Mutations in a minibinder designed against the bacterial ATP synthase epsilon chain

The starting design was a helical minibinder of 84 residues that could not be placed on its target with any certainty. That target was the epsilon chain of a bacterial ATP synthase, or possibly one domain of it.

Target sequence: MNETQALQFELVSPEEKLVSEPVKMAVIPGEEGELGIGAQHASLVASLKPGVVTLHKDSTNEAPRKIFITGGFADITSTNCTILAEEAIDVTKLDQAKIEQDIKDLQEDMSMASEPLDKKRIQRKIDLAKAKISALTGKIVL

Starting binder: SRREAAEKFAGMVARLIEDPGTTDEILASFVRSVARFLRGRAREFLELLREEVRELIEKYRDDPRAVAFLRGLLRAIEEELRRQ

Backbone model:
């Protein structure tokens, strides 16, 4: 009788150090909805939207590890889940005060922007920063 | 690292091509997602991605559907390089 098989989870970004560890399950923010990935999942390549990757370990007593990503791709096989992330940060490393200051700075940039495309880019950055605070606090930031 | 990210990207692309369940809609959606992913990436990384896609074009050169998909990826990479 097999124990729950471990899923090999990797998270790679061009800029950041990698996560590489066995997990029981990963919950990832697919564009069409959250995906729960365990060992023996059917093969899949999926696009990811901004959100939290949650890694569940073999022990129910361990707190899950949470990593905020701004987007990316997942390559899923029966034994592996590899995420290529745009940006990724462990939620425990988020600095709420710095993120709130970043939002203020971006709002000033917005007030000085004149072109619609620049405003859209700045608004996306604001939305992502607010999503980081929501991931850290568990509250929706308006 | 940038090299490791580019190699993982190439692997994902190859798996999409090889998976008989991959529809044209999935390929088109992936290209759009890649275009978003490429925004603001370092030039060095974009060049690594370009080389990976060029290698895949040669690998799959006898598969017109794969080549069309890969040329879409290449175009997205080259458009971002021009912005830099």
């Amino acid at each position: 009788m097999n124990e729950t098989q471990a899923l090999q989870f990797e998270l790679v970004s061009p800029e950041e150090k990698l996560v590489s560890e066995p997990v029981k399950m990963a919950v990832i923010p697919g564009e069409e909805g959250e995906l729960g990935i365990g060992a023996q999942h059917a093969s899949l390549v999926a696009s990811l939207k901004p959100g939290v990757v949650t890694l569940h370990k073999d022990s129910t007593n361990e707190a899950p590890r949470k990593i905020f990503i701004t987007g990316g791709f997942a390559d899923i096989t029966s034994t592996n889940c590899t995420i290529l992330a745009e940006e990724a940060i462990d939620v425990t490393k988020l600095d709420q005060a710095k993120i709130e200051q970043d939002i203020k700075d971006l709002q000033e940039d917005m007030s000085m922007a004149s072109e619609p495309l620049d405003k859209k880019r700045i608004q996306r950055k604001i939305d992502l920063a607010k999503a980081k605070i929501s991931a850290l606090t568990g509250k929706i930031v308006l | 690292s940038r090299r490791e990210a580019a190699e993982k990207f190439a692997g994902m692309v190859a798996r999409l091509i090889e998976d008989p369940g991959t529809t044209d809609e999935i390929l088109a959606s992936f290209v759009r997602s890649v275009a978003r992913f490429l925004r603001g990436r370092a030039r060095e990384f974009l060049e690594l991605l370009r080389e990976e896609v060029r290698e895949l074009i040669e690998k799959y050169r006898d598969d017109p559907r794969a080549v069309a998909f890969l040329r879409g990826l290449l175009r997205a990479i080259e458009e971002e390089l021009r912005r830099q």

Every structure and every effect on binding described here was predicted by computation, not measured. Each variant was made by mutating the best binder so far, called the parent sequence, and was compared with it.

The first variant, Met12 to Tyr with Arg15 to Asn, was a poorer predicted binder and was set aside. Both mutations lay in the binder's first helix. Neither design had a dependable placement on the target, so contacts could not explain the difference.

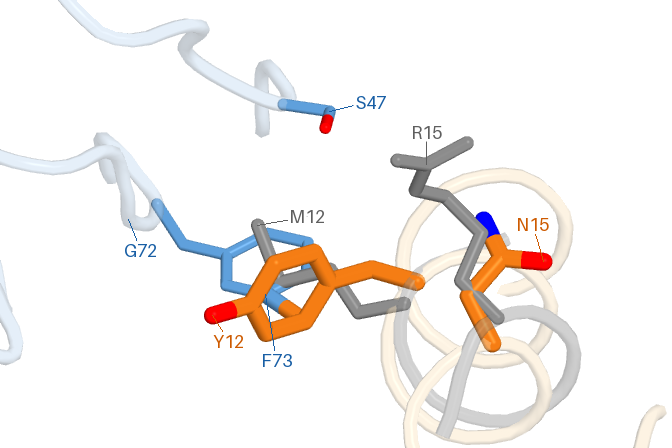
Met12 to Tyr and Arg15 to Asn near target Ser47, Gly72 and Phe73, with the old binder laid onto the new pose, old side chains gray, new ones orange and target residues blue. Here and below, any dashes link polar atoms that lie close in one sampled model; some don't hold up in repeat predictions, and the text doesn't count them.

Arg39 to Lys, in the loop after the second helix, was expected to enhance affinity and entered the parent sequence. The binder now had a well-defined position on the target. Lys39 itself made no lasting contact there, which left the benefit of this conservative exchange unexplained.

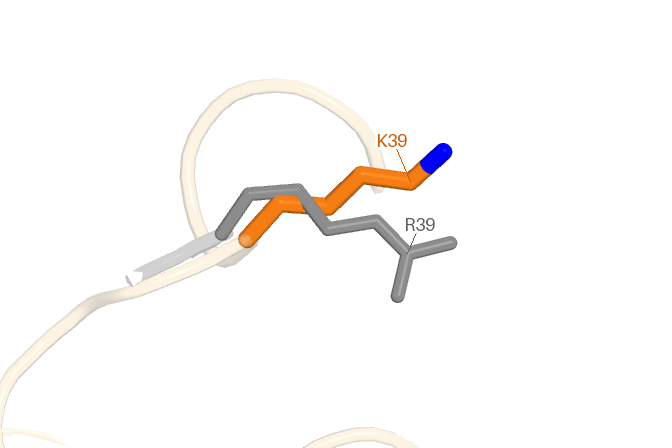
Arg39 to Lys, with no target residue near enough to be drawn.

Leu16 to Ala with Lys59 to Glu brought a large predicted loss. Leu16, in the first helix, had rested against target Val45, whereas Lys59, in the third, had no regular partner on the target. The variant could no longer be placed reliably. Removal of hydrophobic packing was a plausible cause, although the charge reversal may have contributed.

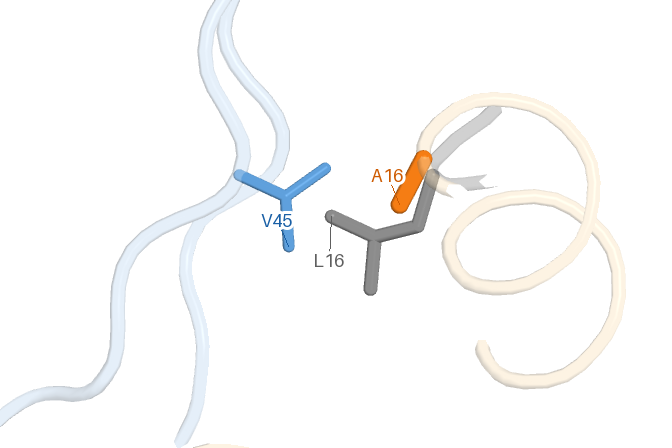
Leu16 to Ala beside target Val45, with the variant laid onto the parent's pose.

Arg2 to Phe with Leu16 to Met was expected to reduce affinity. Methionine preserved the contact with target Val45. At the start of the first helix, phenylalanine still lay against target Pro14, but it lacked both the backbone hydrogen bond to that proline and the salt bridge to target Glu15. These lost polar interactions suggested a cause, though the mutations were not separated.

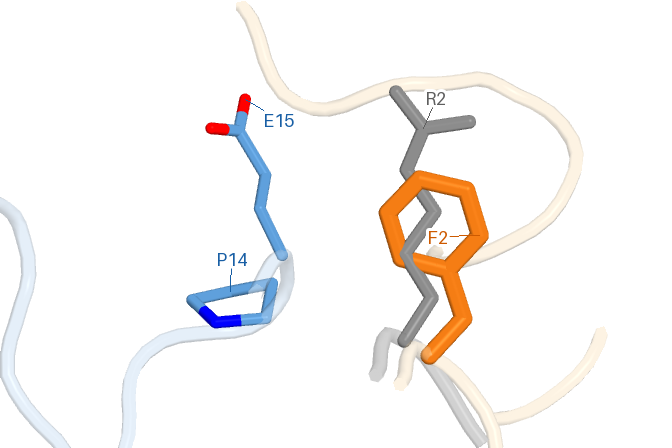
Arg2 to Phe beside target Pro14 and Glu15.

Met12 to Tyr, now on its own, made a much poorer predicted binder. The methionine had fitted against Phe73, Asp75 and Leu84 on the target's strands, and with tyrosine no trustworthy placement remained. A rigid, bulky ring probably could not fit where the flexible chain had lain.

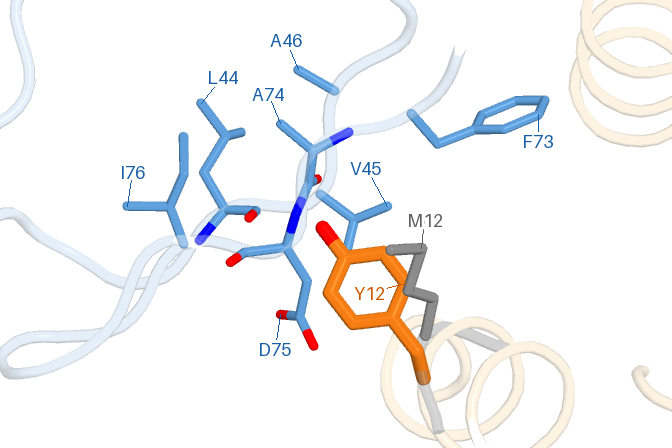
Met12 to Tyr, laid onto the parent's pose, near target Leu44 through Ala46 and Phe73 through Ile76.

Phe37 to Ile, in the second helix, was expected to reduce affinity sharply. The ring had covered target Phe73, Leu84 and Glu86, and without it the binder's position became uncertain. Hydrophobicity alone seemed insufficient here, perhaps because a shorter, branched side chain could not supply the reach and flat surface of phenylalanine.

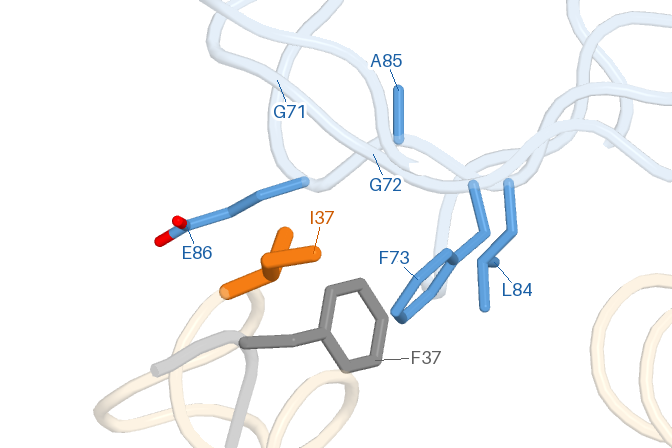
Phe37 to Ile near target Gly71 through Phe73 and Leu84 through Glu86.

Val31 to Thr with Arg41 to Gln produced a large predicted gain, and both were carried forward. Position 31, in the second helix, had no persistent target contact in either form. In the following loop, Arg41 had formed a salt bridge with target Glu86 and a hydrogen bond to its backbone, while glutamine only grazed target Pro14 and Glu86. Binder Phe37 gained packing against target Gly72. Giving up the salt bridge may have let that ring settle better, but neither mutation could be credited alone.

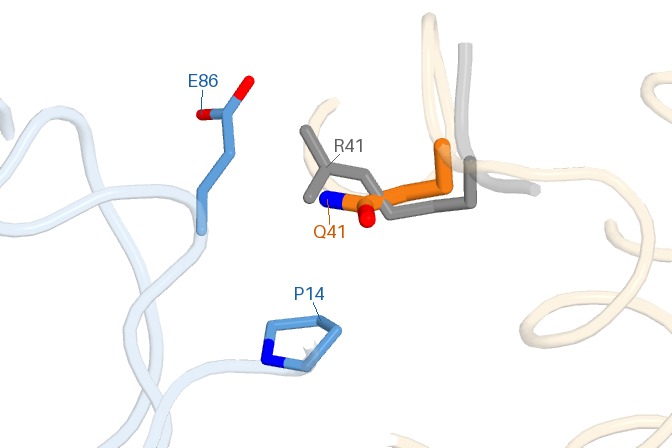
Arg41 to Gln beside target Pro14 and Glu86.

Ser33 to Pro, in the second helix, gave a predicted loss. Proline touched target Ser47 and Phe73 but could not reproduce serine's hydrogen bond to the former. Binder Lys8, Phe9 and Met12 all gained packing, which apparently did not offset the missing bond or the strain that proline tends to put on a helix.

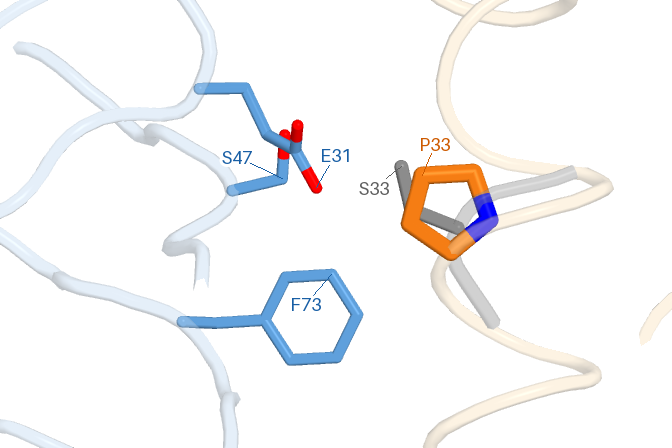
Ser33 to Pro near target Glu31, Ser47 and Phe73.

Changing Gln41 to Pro led to a large predicted loss. Proline only brushed target Glu86, and binder Ala5 lost its packing against target Pro14, although binder Met12 gained contact with target Leu84. Since glutamine had made so little contact, a restriction of the loop's shape seemed the likelier explanation.

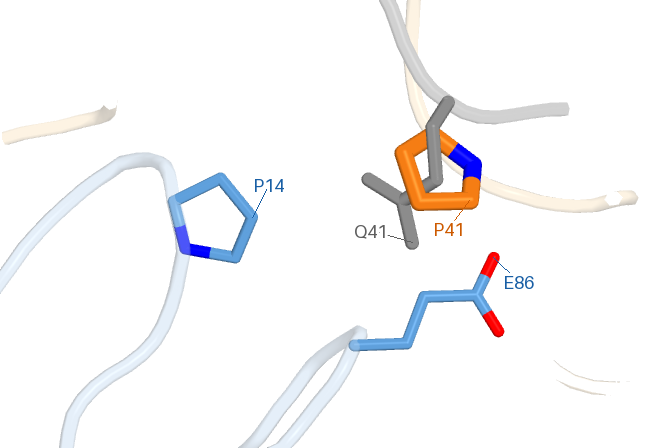
Gln41 to Pro beside target Pro14 and Glu86.

Ser1 to Phe with Phe30 to Tyr left predicted affinity about the same, and neither was kept. At the binder's amino terminus, phenylalanine replaced glancing contacts with packing along target Glu15, Glu16 and Lys17. Tyr30, in the second helix, kept target Phe73 but lost Val45. Binder Met12 and Arg15 also found new partners, yet the added contacts brought no net advantage.

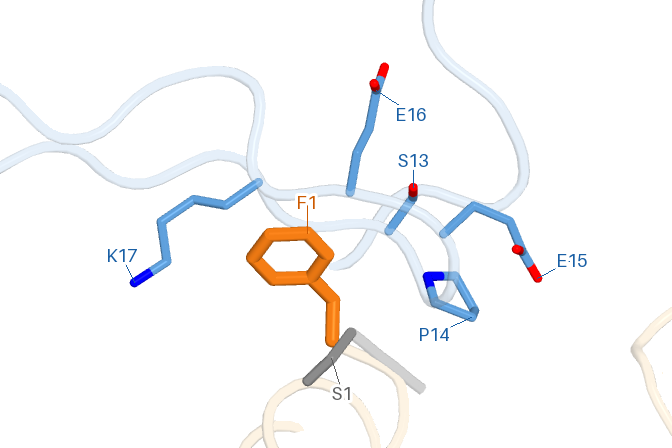
Ser1 to Phe alongside target Ser13 through Lys17.

Ile26 to Thr made a better predicted binder, which became the parent sequence. Neither side chain at this second-helix position engaged the target consistently, so the contacts offered no explanation. An indirect effect through the binder's own fold was possible.

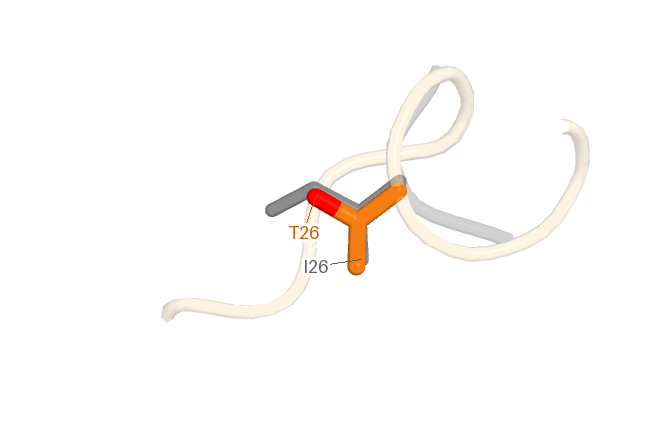
Ile26 to Thr, with no target residue within drawing distance.

Arg2 to Tyr with Gln41 to Arg was expected to reduce affinity greatly. Tyrosine kept the backbone hydrogen bond to target Pro14 but could not pair charges with target Glu15. The restored Arg41 formed its own salt bridge to that glutamate and bonded to the backbone of target Glu86. The result was consistent with preferences for a positive charge at binder position 2 and glutamine at 41, without isolating either.

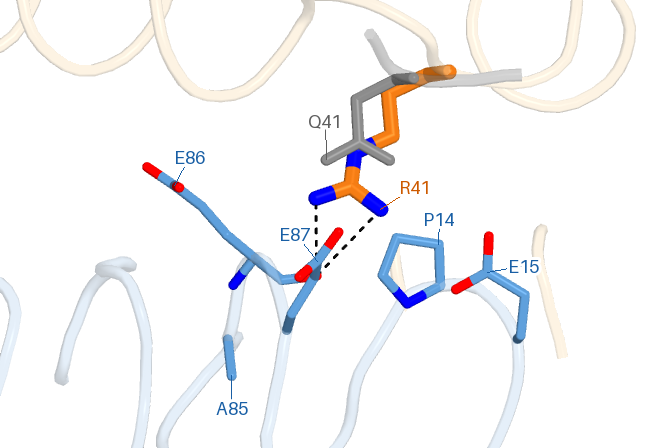
Gln41 to Arg among target Pro14, Glu15, Ala85, Glu86 and Glu87.

Arg2 to Lys caused no appreciable change in predicted affinity, and the parent sequence retained arginine. Lysine reproduced the packing and backbone hydrogen bond with target Pro14 as well as the salt bridge to target Glu15. Either long, positively charged side chain appeared to serve.

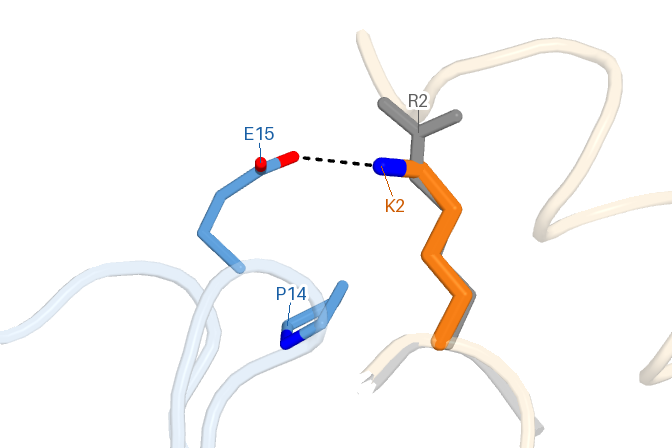
Arg2 to Lys beside target Pro14 and Glu15.

Leu16 to Arg with Ser33 to Glu was expected to enhance affinity, and both mutations were adopted. The binder shifted on the target. Where leucine had touched target Val45, arginine formed a salt bridge with target Asp75 and hydrogen bonds to target Ser43 and the Ile76 backbone. Glu33 lay against target Ser47 and Phe73 without serine's hydrogen bond.

Elsewhere, binder Arg15 gained a salt bridge to target Glu10, and binder Glu4 no longer sat near that like charge. Against this, Glu4 lost its salt bridge to target Lys17, and binder Arg2 its backbone bond to target Pro14. The polar network around Arg16 was a plausible source of the gain, but its share could not be separated from that of Glu33.

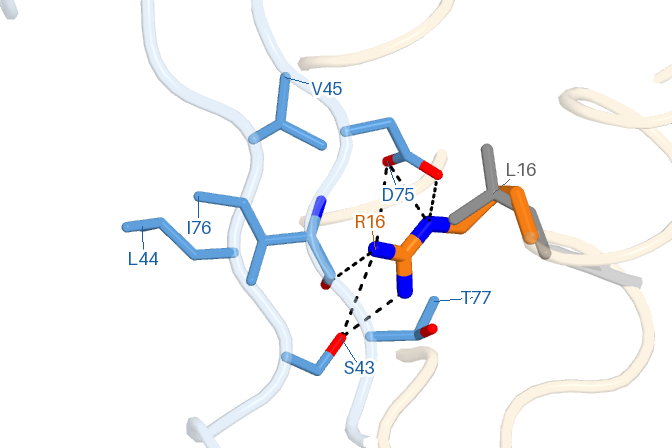
Leu16 to Arg near target Ser43, Val45, Asp75 and Ile76, with the old binder laid onto the new pose.

Ala5 to Pro with Asp19 to Ala was roughly neutral for predicted affinity and was not retained. Proline, early in the first helix, firmed up a light contact with target Pro14. In the loop after that helix, alanine stayed against target Thr77 but gave up aspartate's hydrogen bond to target Ser43. The effects may have cancelled, or both may have been small.

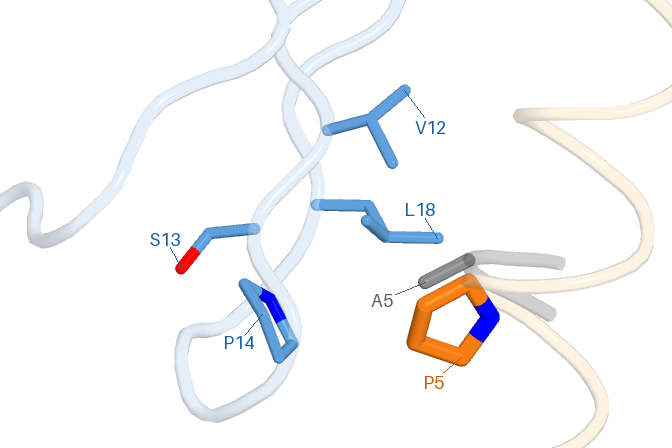
Ala5 to Pro near target Val12, Ser13, Pro14 and Leu18.

With Met12 to Val, predicted affinity was essentially unchanged, and methionine stayed. Valine kept contact with target Asp75 and Thr82 but fell short of Phe73 and Leu84. Taken with the tyrosine variants, this suggested that the position tolerated a smaller side chain more readily than a larger one, although the parent sequence had changed in between.

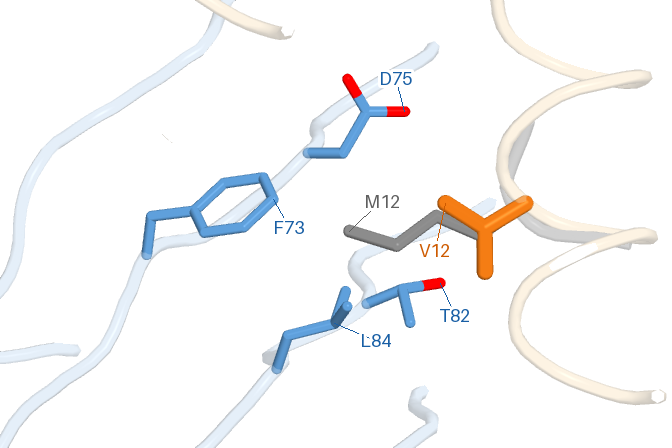
Met12 to Val near target Phe73, Asp75, Thr82 and Leu84.

Ala5 to Glu with Phe9 to Tyr, both in the first helix, yielded a poorer predicted binder. Position 5 remained at the fringe of the interface, and tyrosine met target Leu84 as phenylalanine had. However, binder Arg2 lost its salt bridge to target Glu15, and binder Met12 parted from target Phe73. One or both of the larger, more polar side chains may have disturbed the seating of the helix.

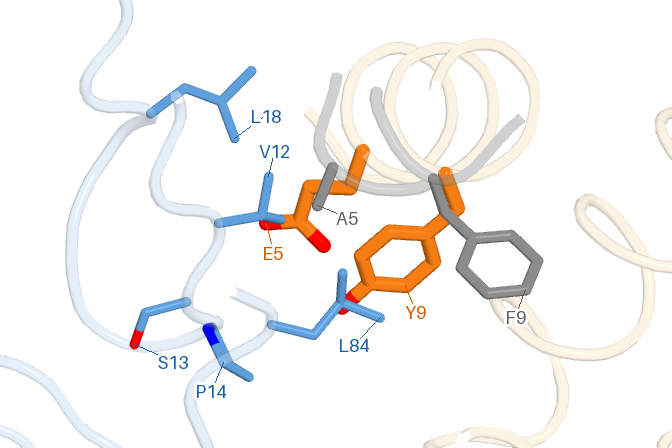
Ala5 to Glu and Phe9 to Tyr near target Val12, Ser13, Pro14, Leu18 and Leu84.

Arg15 to Asn with Glu33 to Val resulted in a predicted loss. Arginine had paired with target Glu10, hydrogen-bonded to target Thr82 and leaned on target Asn80, of which the shorter, neutral asparagine only just reached the last. Valine packed against target Val45, Ala46 and Phe73, and other contacts were both gained and lost. Removal of the arginine's interactions was a reasonable explanation, though valine may have shared the responsibility.

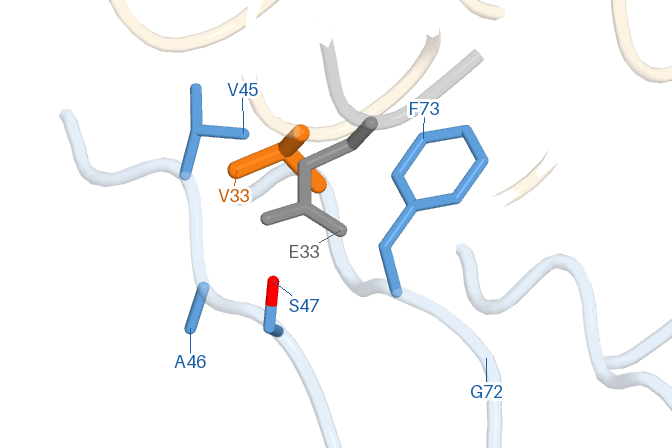
Glu33 to Val near target Val45, Ala46, Ser47, Gly72 and Phe73.

The best design overall carried Leu16 to Arg, Ile26 to Thr, Val31 to Thr, Ser33 to Glu, Arg39 to Lys and Arg41 to Gln. It was a far better predicted binder than the starting design, with a confidently modelled interface.

Final binder: SRREAAEKFAGMVARRIEDPGTTDETLASFTREVARFLKGQAREFLELLREEVRELIEKYRDDPRAVAFLRGLLRAIEEELRRQ

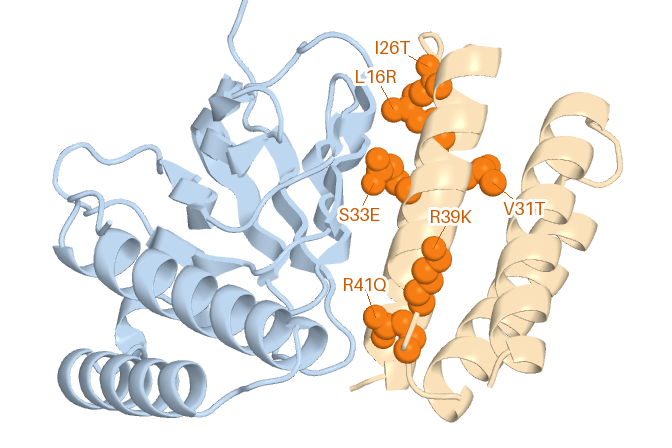
The final complex, with the target pale blue, the binder pale orange and side chains that differ from the start as orange spheres.

For this target, the predictions favored a hydrophobic center laid over target Val45, Phe73 and Leu84, supplied by binder Phe9, Met12, Phe30, Val34 and Phe37. Position 37 fared much better with phenylalanine than with isoleucine, while position 12 accepted methionine or valine but not tyrosine. Around that center, they favored long, positive side chains facing the target's acids: arginine or lysine at binder position 2 for target Glu15, Arg15 for target Glu10, and Arg16 for target Asp75. The evidence for needing those charges came from paired mutations. Binder Lys8 and Arg36 added salt bridges to target Glu10 and Glu31, respectively, but were never varied.

At or beyond the edge of the interface, the predictions favored Thr26, Lys39 and the combination of Thr31 with Gln41 in the binder, for reasons the contacts did not settle. They disfavored proline at binder positions 33 and 41, along with variants that put an aromatic residue at position 2, asparagine at 15 or alanine at 16. Extra contacts at the rim, even salt bridges, did not reliably bring a predicted gain.